# Antibody Fv variants against a Bola-like protein

The target was a Bola-like protein from Dothideomycetes: MKLYSSASAVEAPDYLSEAERKVFTIIQEGLQPTKLEVQDISGGCGSMYGIDIVSEKFVGLPVIKQHRLVNQVLGEEIKKWHGVQLKTKAP

The starting Fv, with its heavy chain (HC) and light chain (LC) each numbered sequentially: VH: EVQLLESGGGLVQPGGSLRLSCAASGFTFSSYLMSWVRQAPGKGLEWVSSISRGGGRTYYADSVKGRFTISRDNSKNTLYLQMNSLRAEDTAVYYCARPEGTDSDSIGAMDVWGQGTTVTVSS VL: QAVLTQPASLSASPGASASLTCTLRSGISVGIYVIYWYQQKPGSPPQYLLRYFSDSHKQQGSGVPSRFSGSKDASANAGILLISGLQSEDEADYYCMIRHRQRAVFGGGTKLTVL

Folding the sequences together gives this model.
């Protein structure tokens, strides 16, 4: 492992709620995004999220496959939710 | 009936201090995050500060950070704003506001507002 | 650059519709934000109207007539407040708000005049 973070890696902002931070970290580790925003849109219940992701792992993928990859990364976590809104893009 | 009543406004010189209070009634005060929002004469709304249900987390607009302190006393159903080092641009009506929904420390829809208390900073 | 931008004023006729926009700054996507709307009449505190995330996740404020509704224009990166069947009492200032970085951020407000 490199001794320093990649310039393209994002770090979890200090303003995230505990639930939002958990989701952020899962996506950060699974997709190494260059842009990541995570919003609990359920009023703080942790049951609905809006997520905006830019990742090199999306290069060459149509949106439906990009969303499938995000769902795979979220795994069991997404099964607990009532909904998710994904916005995905290659760099 | 759900009510919020601000008090403590007045005329103060630049550099002075004021403490605003907001008395809450008709609801379980300790179950709500609370906010202060101000409005300068003829201007729009500006969020000032919010405090979590137990008081453990506080949030401030950059324009007031370091000068204002939000606090609450859940046993007295009262929200406070200590304003220090006041400047002319702090002149405004100060509203206390409650978000809808209980048991959340998220800033959301502010569905209950007080009548406001006027702070004038002038020499 | 302001986080939220609203036009300063808008005029519309009684019985018509008014479409009030709230544009988010570049880099902040309207698609993942809940947009809150408030009405304020002179001499009064603001009054909560509604919030809008999507057609399946929205909420009307208590007592707010159904002629007030929210939507989004993704291509403009904007939230929209639609007021149909305009009445003279709808003449007011209208503010949008979002929760951004655990802070409430208001737009500058739009003064709606009903001619």
């Amino acid at each position: 492992m490199k001794l320093y973070s990649s310039a393209s890696a994002v770090e979890a902002p200090d303003y995230l709620s505990e639930a939002e931070r958990k989701v952020f970290t899962i996506i950060q580790e699974g997709l190494q995004p260059t842009k990541l925003e995570v919003q609990d849109i359920s009023g703080g219940c942790g049951s609905m999220y809006g997520i905006d992701i830019v990742s090199e792992k999306f290069v060459g993928l149509p949106v439906i496959k990009q969303h499938r990859l995000v769902n795979q990364v979220l795994g069991e976590e997404i099964k607990k939710w009532h909904g998710v809104q994904l916005k995905t893009k290659a760099p | 009936e759900v009510q919020l009543l601000e008090s403590g406004g007045g005329l103060v010189q630049p550099g002075g201090s004021l403490r605003l209070s907001c008395a809450a009634s008709g609801f379980t005060f300790s179950s709500y995050l609370m906010s202060w929002v101000r409005q300068a004469p003829g201007k729009g709304l500006e969020w000032v500060s919010s405090i979590s249900r137990g008081g453990g987390r506080t949030y401030y607009a950059d324009s007031v950070k370091g000068r204002f302190t939000i606090s609450r006393d859940n046993s007295k159903n009262t929200l406070y704003l200590q304003m220090n080092s006041l400047r002319a641009e702090d002149t405004a009506v100060y509203y206390c506001a409650r978000p809808e929904g209980t048991d959340s420390d998220s800033i959301g829809a502010m569905d209950v507002w007080g009548q406001g208390t006027t702070v004038t900073v002038s020499s | 650059q302001a986080v939220l931008t609203q036009p300063a004023s808008l005029s519309a006729s009684p019985g018509a519709s008014a479409s009030l926009t709230c544009t988010l700054r570049s880099g902040i996507s309207v698609g993942i934000y809940v947009i809150y709307w408030y009405q304020q009449k002179p001499g009064s505190p603001p009054q909560y109207l509604l919030r809008y995330f999507s057609d399946s996740h929205k909420q009307q404020g208590s007592g707010v007539p159904s002629r007030f509704s929210g939507s989004k224009d993704a291509s403009a990166n904007a939230g929209i407040l639609l007021i149909s069947g305009l009445q003279s009492e709808d003449e007011a200032d209208y503010y949008c708000m979002i929760r951004h970085r655990q802070r409430a951020v208001f737009g500058g407000g739009t003064k709606l005049t009903v001619l």

All structures and outcomes here came from computational prediction, and none was checked by experiment.

## The LC loops and the target's strands

Trial 1, LC Y33A/F53L, scored far below the starting design, which remained the reference. LC Tyr33 had lain against target Gln39 and hydrogen-bonded to it, while LC Phe53 had rested on target Ile41 and Gln85. With both rings gone, the model could not place the Fv reliably. Either mutation could have been responsible.

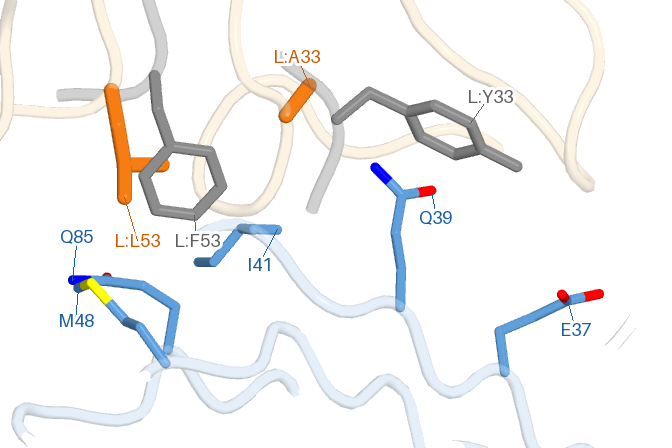
LC Y33A/F53L near target Glu37, Gln39, Ile41, Met48 and Gln85, with old side chains in gray, new ones in orange and target residues in blue. These views use one predicted model apiece and draw its polar contacts as dashes; only those that persist from model to model count as bonds in the text.

In trial 2, LC G31D raised predicted affinity sharply and became the reference. LC Gly31 had only grazed target Gln85, whereas the aspartate formed a salt bridge with target Lys87. LC Tyr33 also gained a hydrogen bond and close contact with target Glu37, and LC Arg99 bonded to the backbone of target Asp40. Giving the lysine an acidic partner probably helped seat the neighbouring loops as well.

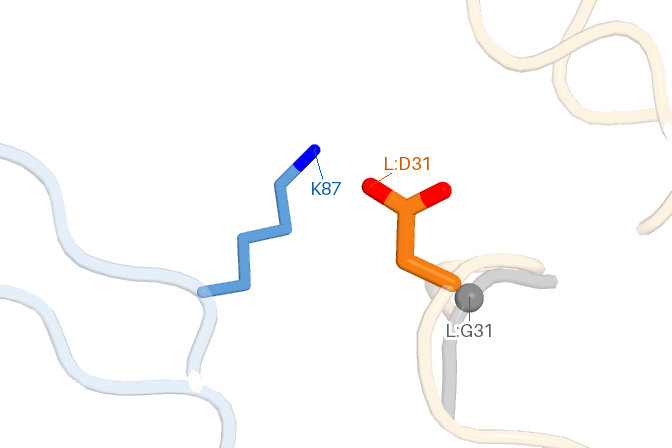
LC G31D beside target Lys87.

## CDR-L3 and its neighbours around target Tyr15 and Gln39

Trial 3, LC H57M/R101Y, was predicted to be deleterious. LC Met57 touched target Ile41 and Met48 but lacked the histidine's hydrogen bond to the Ile41 backbone. LC Tyr101 lay against target Pro13 and Leu16, giving up the arginine's contact with target Tyr15, and LC Val34 lost its contact with target Ile41. The new packing apparently did not repay these losses.

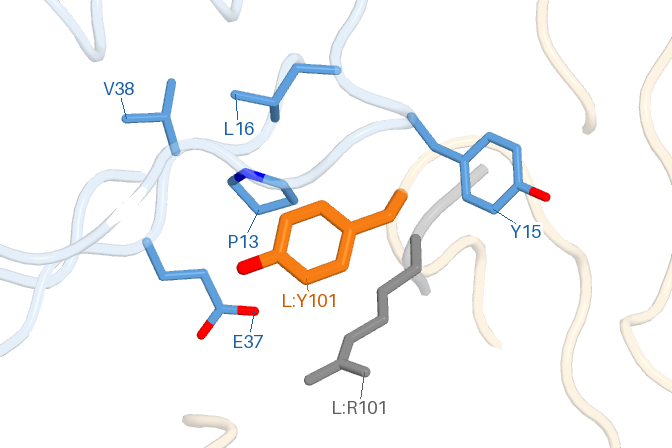
LC R101Y among target Pro13, Tyr15, Leu16, Glu37 and Val38.

LC V34I/R101G, in trial 4, scored below the reference. LC Ile34 met target Ile41 as the valine had, but LC Gly101 had no side chain to lay on target Tyr15. LC His100 took up contact and a hydrogen bond with that tyrosine, perhaps in partial compensation, while LC Gln102 no longer rested on it. Packing was also lost between LC Ser29 and target Lys87, and between LC Tyr33 and target Glu37.

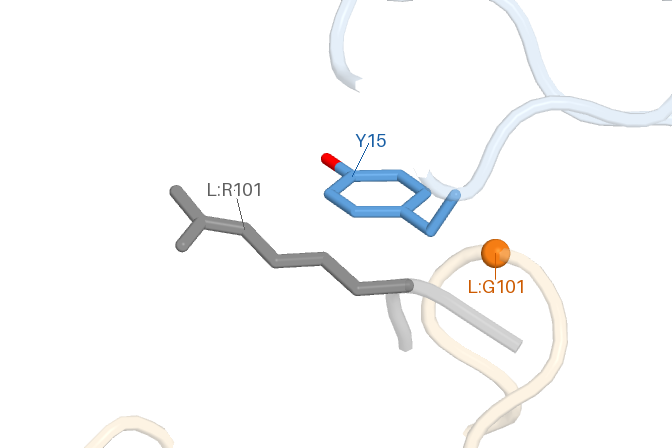
LC R101G beside target Tyr15.

With LC D31F/R99N in trial 5, predicted affinity fell steeply. LC Phe31 gave up the salt bridge to target Lys87 and merely brushed target Gln85. LC Arg99 had paired with target Glu20 and hydrogen-bonded to target Gln39 and the Asp40 backbone; the shorter, neutral asparagine kept only a backbone hydrogen bond with Gln39. A new salt bridge from LC Arg101 to target Glu37 did not make up the difference.

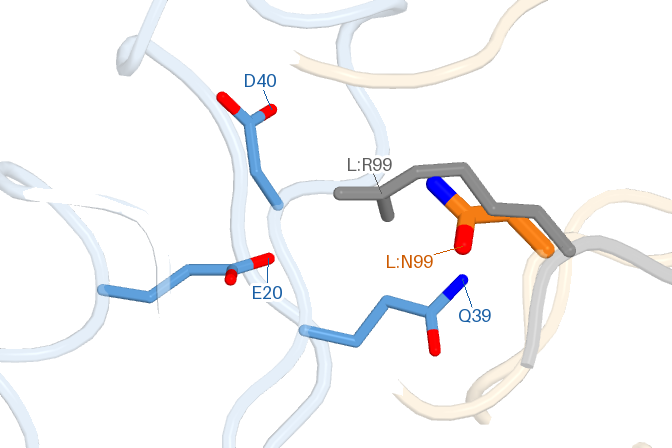
LC R99N with target Glu20, Gln39 and Asp40.

Trial 6 tested LC R101F alone, and by the model it was much less likely to bind. The phenylalanine still lay against target Tyr15, and the only contact lost was the hydrogen bond from LC Arg99 to the target Asp40 backbone. This suggested that LC Arg101 supplied more than packing, possibly a positive charge suited to nearby acidic residues such as target Glu37.

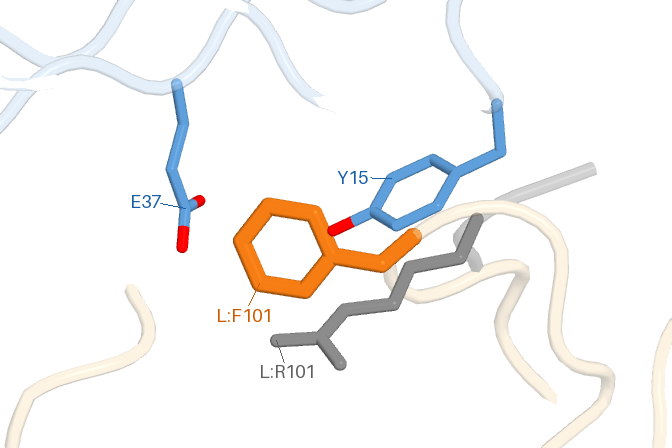
LC R101F with target Tyr15 and Glu37.

Trial 7, LC Y33S/R99Y, was predicted to be strongly deleterious. No dependable structure of the complex emerged, so there were no new contacts to interpret. In the reference, LC Tyr33 and Arg99 had converged on target Gln39, while also reaching target Glu37 and Glu20 respectively. Replacing them together probably dismantled this polar network from both sides.

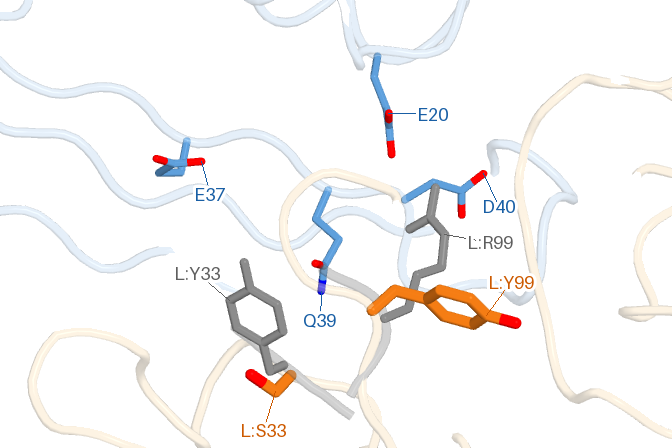
LC Y33S/R99Y near target Glu20, Glu37, Gln39 and Asp40.

In trial 8, LC R101V scored far below the reference. Valine preserved contact with target Tyr15, but LC Arg99 again lost its bond to the target Asp40 backbone, and LC Tyr33 no longer pressed against target Glu37. An aromatic and a small branched side chain had now fared alike, suggesting that hydrophobic contact could not replace the arginine's charge or flexible reach. Why the paired mutations in trials 3 and 4 cost less remained uncertain.

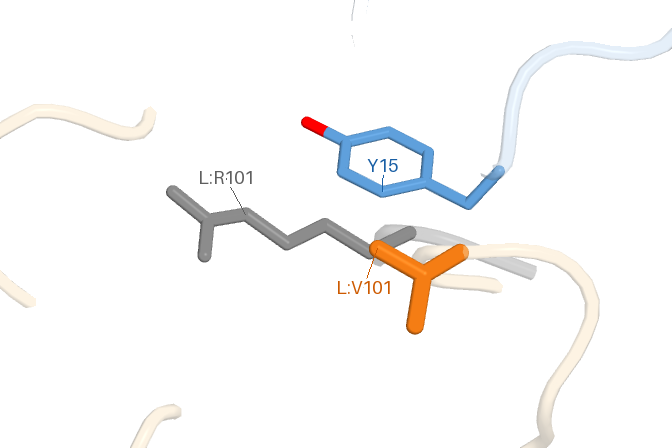
LC R101V beside target Tyr15.

## The LC loops along target Glu37 to Ile41

LC Y33H, in trial 9, brought a large fall in predicted affinity. The histidine kept a hydrogen bond to target Gln39 but lost the one to target Glu37, along with the tyrosine's packing against both. LC Arg99 also lost a hydrogen bond to Gln39, although the backbone of LC Ile32 gained one. The smaller ring seemed too short to span these neighbouring strand residues as tyrosine and its hydroxyl had.

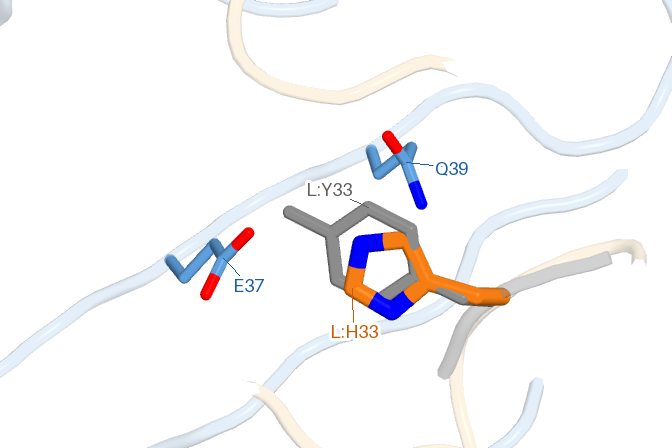
LC Y33H with target Glu37 and Gln39.

Trial 10 introduced LC V34S/R99H, which the model judged much less likely to bind, leaving the Fv's placement uncertain. Serine offered little of the hydrophobic surface that LC Val34 had presented to target Ile41. Histidine, shorter than arginine and mostly uncharged, was an unlikely substitute in the salt bridge between LC Arg99 and target Glu20. The two effects could not be separated.

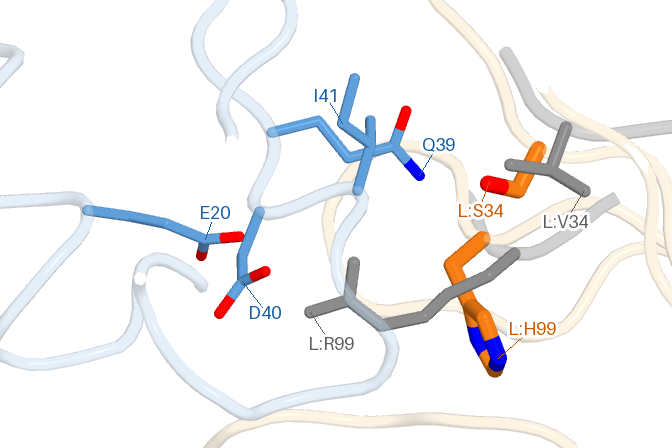
LC V34S/R99H near target Glu20, Gln39, Asp40 and Ile41.

For trial 11, LC I32N/Y33T, the prediction was strongly deleterious, and again the model found no convincing bound arrangement. LC Ile32 had covered target Glu37, Gly50 and Ile51, where the glycine's lack of a side chain plausibly left room for a bulky hydrophobic group. The mutations made that position polar and also removed the adjacent ring that had engaged target Glu37 and Gln39.

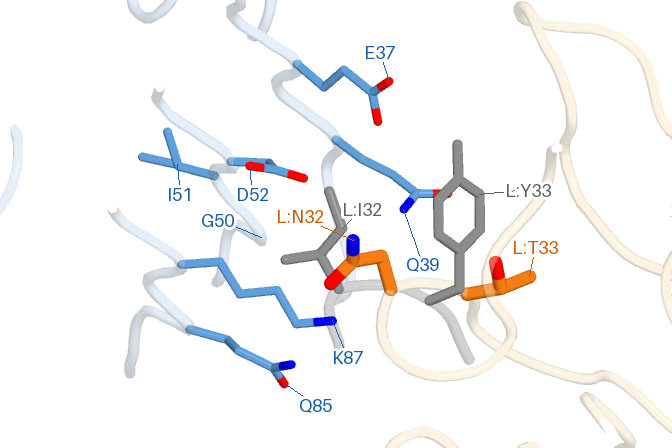
LC I32N/Y33T near target Glu37, Gln39, Gly50, Ile51 and Asp52.

LC H57Y/R99Y scored far below the reference in trial 12, with no trustworthy model of the complex. LC His57 had contacted target Met48 and the Ile41 backbone, while LC Arg99 had linked target Glu20, Gln39 and Asp40. Loss of the arginine was the likelier cause given trials 5, 7 and 10, though none of those had changed it alone.

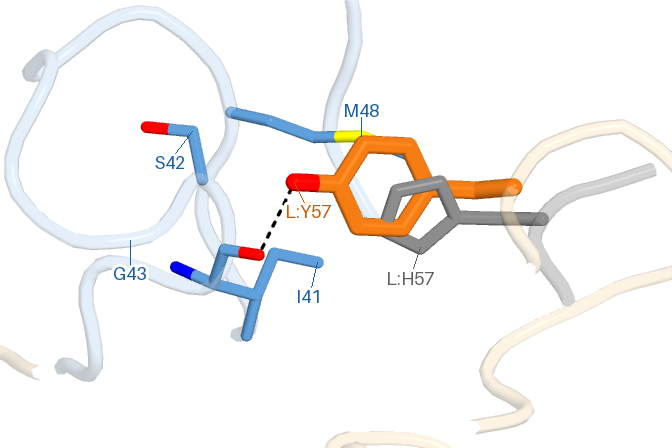
LC H57Y near target Ile41, Ser42, Gly43 and Met48.

Trial 13 combined LC Y33H/H57Y, and predicted affinity fell. LC His33 again held only a hydrogen bond to target Gln39, whereas LC Tyr57 retained both the bond to the target Ile41 backbone and the contact with target Met48. LC Phe53 also reached Met48, and LC Ser29 lost contact with target Lys87. The fall was smaller than for LC Y33H alone, suggesting that tyrosine at LC 57 was tolerated, or even helpful, in this background.

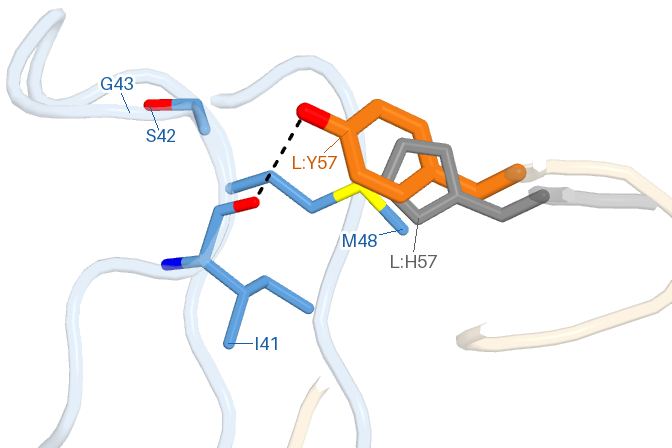
LC H57Y with target Ile41, Ser42, Gly43 and Met48.

## CDR-H3 and the target's loops

Trial 14 paired HC D105N with LC Q102N; it was predicted to be beneficial and became the reference. LC Gln102 had rested against target Tyr15, and the shorter asparagine hydrogen-bonded to that residue's backbone. HC 105 made no consistent contact before or after, although removing its negative charge may have suited a partly acidic surface. Neither mutation could be credited separately.

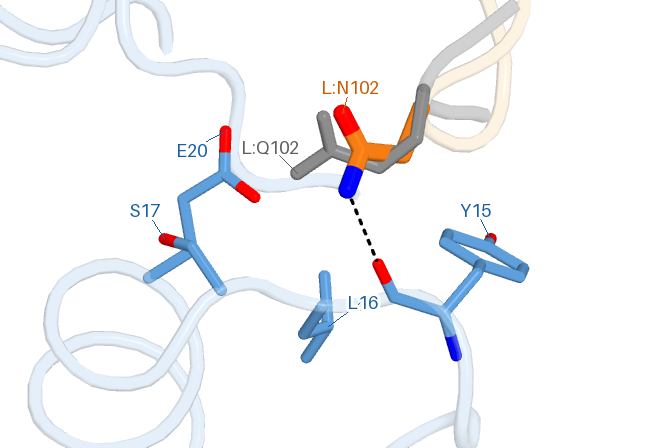
LC Q102N with target Tyr15, Leu16, Ser17 and Glu20.

In trial 15, HC N105S with LC S29N scored above that reference and replaced it. HC Ser105 formed a hydrogen bond to the backbone of target Gly43, while LC Asn29 lay against target Lys87 as the serine had. A small hydroxyl side chain plausibly suited the accessible backbone of this glycine-rich target loop, but the LC mutation may also have contributed.

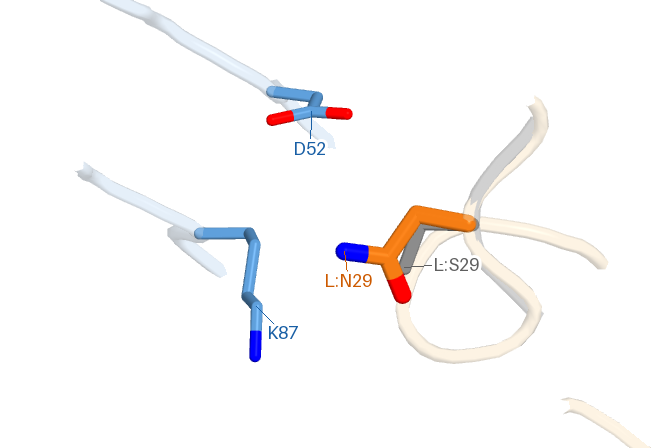
LC S29N with target Asp52 and Lys87.

HC P99A, in trial 16, was predicted to be neutral and was not carried forward. Neither proline nor alanine engaged the target consistently. HC Thr102 gained hydrogen bonds to the backbone of target Gly43 and Gly44 and settled against Gly44, while HC Ser106 lost its contact with Gly43. Removing the proline appeared to let CDR-H3 exchange contacts without net benefit.

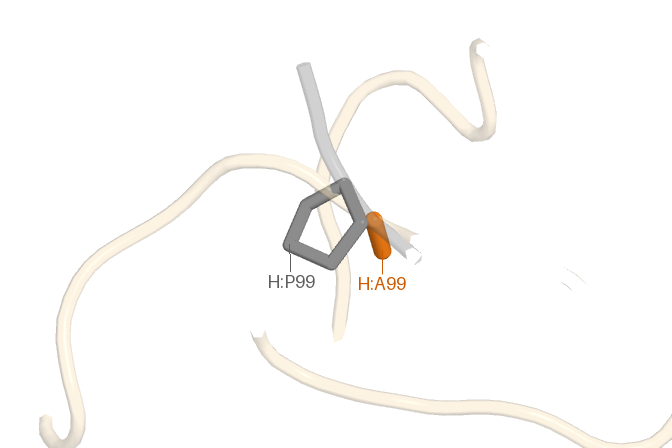
HC P99A, with no target residue near enough to be shown.

## The LC loops facing target Glu20 and Lys87

Trial 17, LC N29S/R99F, lowered predicted affinity greatly. LC Phe99 only skimmed target Gln39, without the arginine's salt bridge or hydrogen bonds, and LC Ser29 scarcely reached target Asp52 and Lys87. Contacts gained elsewhere, including a hydrogen bond from LC Asn102 to target Glu20, did not compensate. Since earlier references had carried LC Ser29, losing the arginine probably accounted for most of the fall.

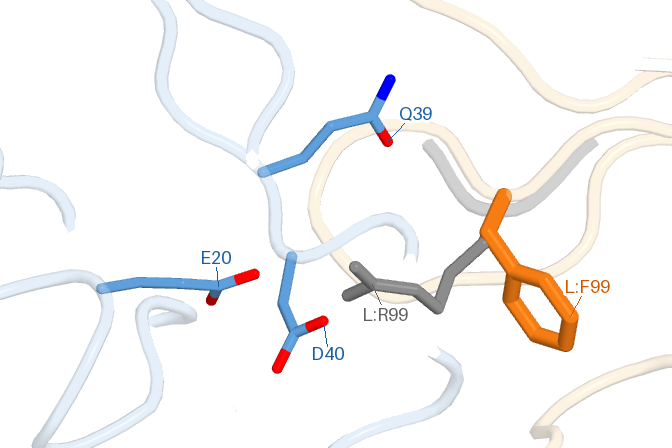
LC R99F with target Glu20, Gln39 and Asp40.

LC D31S/F53Y, in trial 18, was much less likely to bind, by the model. LC Tyr53 preserved the phenylalanine's contacts with target Ile41 and Gln85, but LC Ser31 could not form the salt bridge with target Lys87. LC Ile32 lost contact with target Glu37 and Ile51, and LC Tyr33 lost its hydrogen bond to Glu37. This partial reversal of trial 2 pointed to the missing aspartate, although a cost from the added hydroxyl at LC 53 could not be excluded.

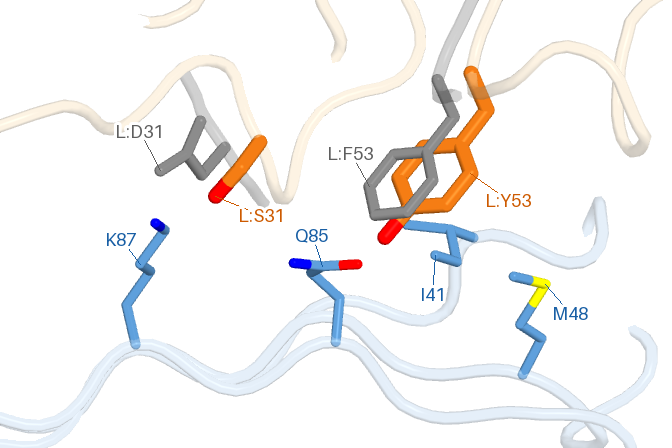
LC D31S/F53Y with target Ile41, Met48, Gln85 and Lys87.

## The interface as a whole

The best design was the reference from trial 15, which scored far above the start and differed from it by HC D105S and LC S29N/G31D/Q102N: VH: EVQLLESGGGLVQPGGSLRLSCAASGFTFSSYLMSWVRQAPGKGLEWVSSISRGGGRTYYADSVKGRFTISRDNSKNTLYLQMNSLRAEDTAVYYCARPEGTDSSSIGAMDVWGQGTTVTVSS VL: QAVLTQPASLSASPGASASLTCTLRSGINVDIYVIYWYQQKPGSPPQYLLRYFSDSHKQQGSGVPSRFSGSKDASANAGILLISGLQSEDEADYYCMIRHRNRAVFGGGTKLTVL

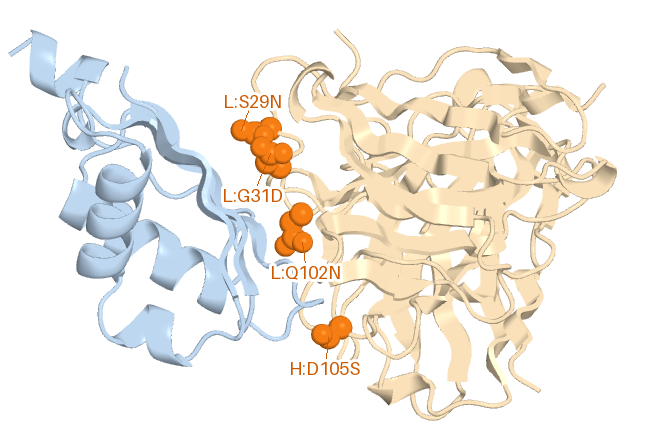
The whole final complex, with the target in pale blue, the Fv in pale orange and side chains that differ from the start as orange spheres.

The predictions favored an interface carried mainly by the LC, with charges matched to the target. Aspartate at LC 31, opposite target Lys87, gave the only gain traceable to a single mutation. LC 33 favored tyrosine, long enough to engage both target Glu37 and Gln39. Arginine was preferred at LC 99, where it joined target Glu20, Gln39 and Asp40, although that evidence came entirely from paired mutations. It was also preferred at LC 101, where a modest-looking contact with target Tyr15 understated its importance.

Around these polar positions, the best design kept hydrophobic side chains: LC Ile32 over target Gly50 and Ile51, and LC Val34 and Phe53 against target Ile41. At LC 57 it kept a ring able to hydrogen-bond to the target Ile41 backbone. None of these positions was varied alone, so their requirements were less certain. At the target's loops, the favored variants carried short, neutral, polar side chains that bonded to backbone, namely LC Asn102 at target Tyr15 and HC Ser105 at target Gly43.

The predictions argued against removing the acid at LC 31, shortening LC Tyr33, or exchanging LC Arg99 or Arg101 for uncharged residues, even ones that preserved the packing.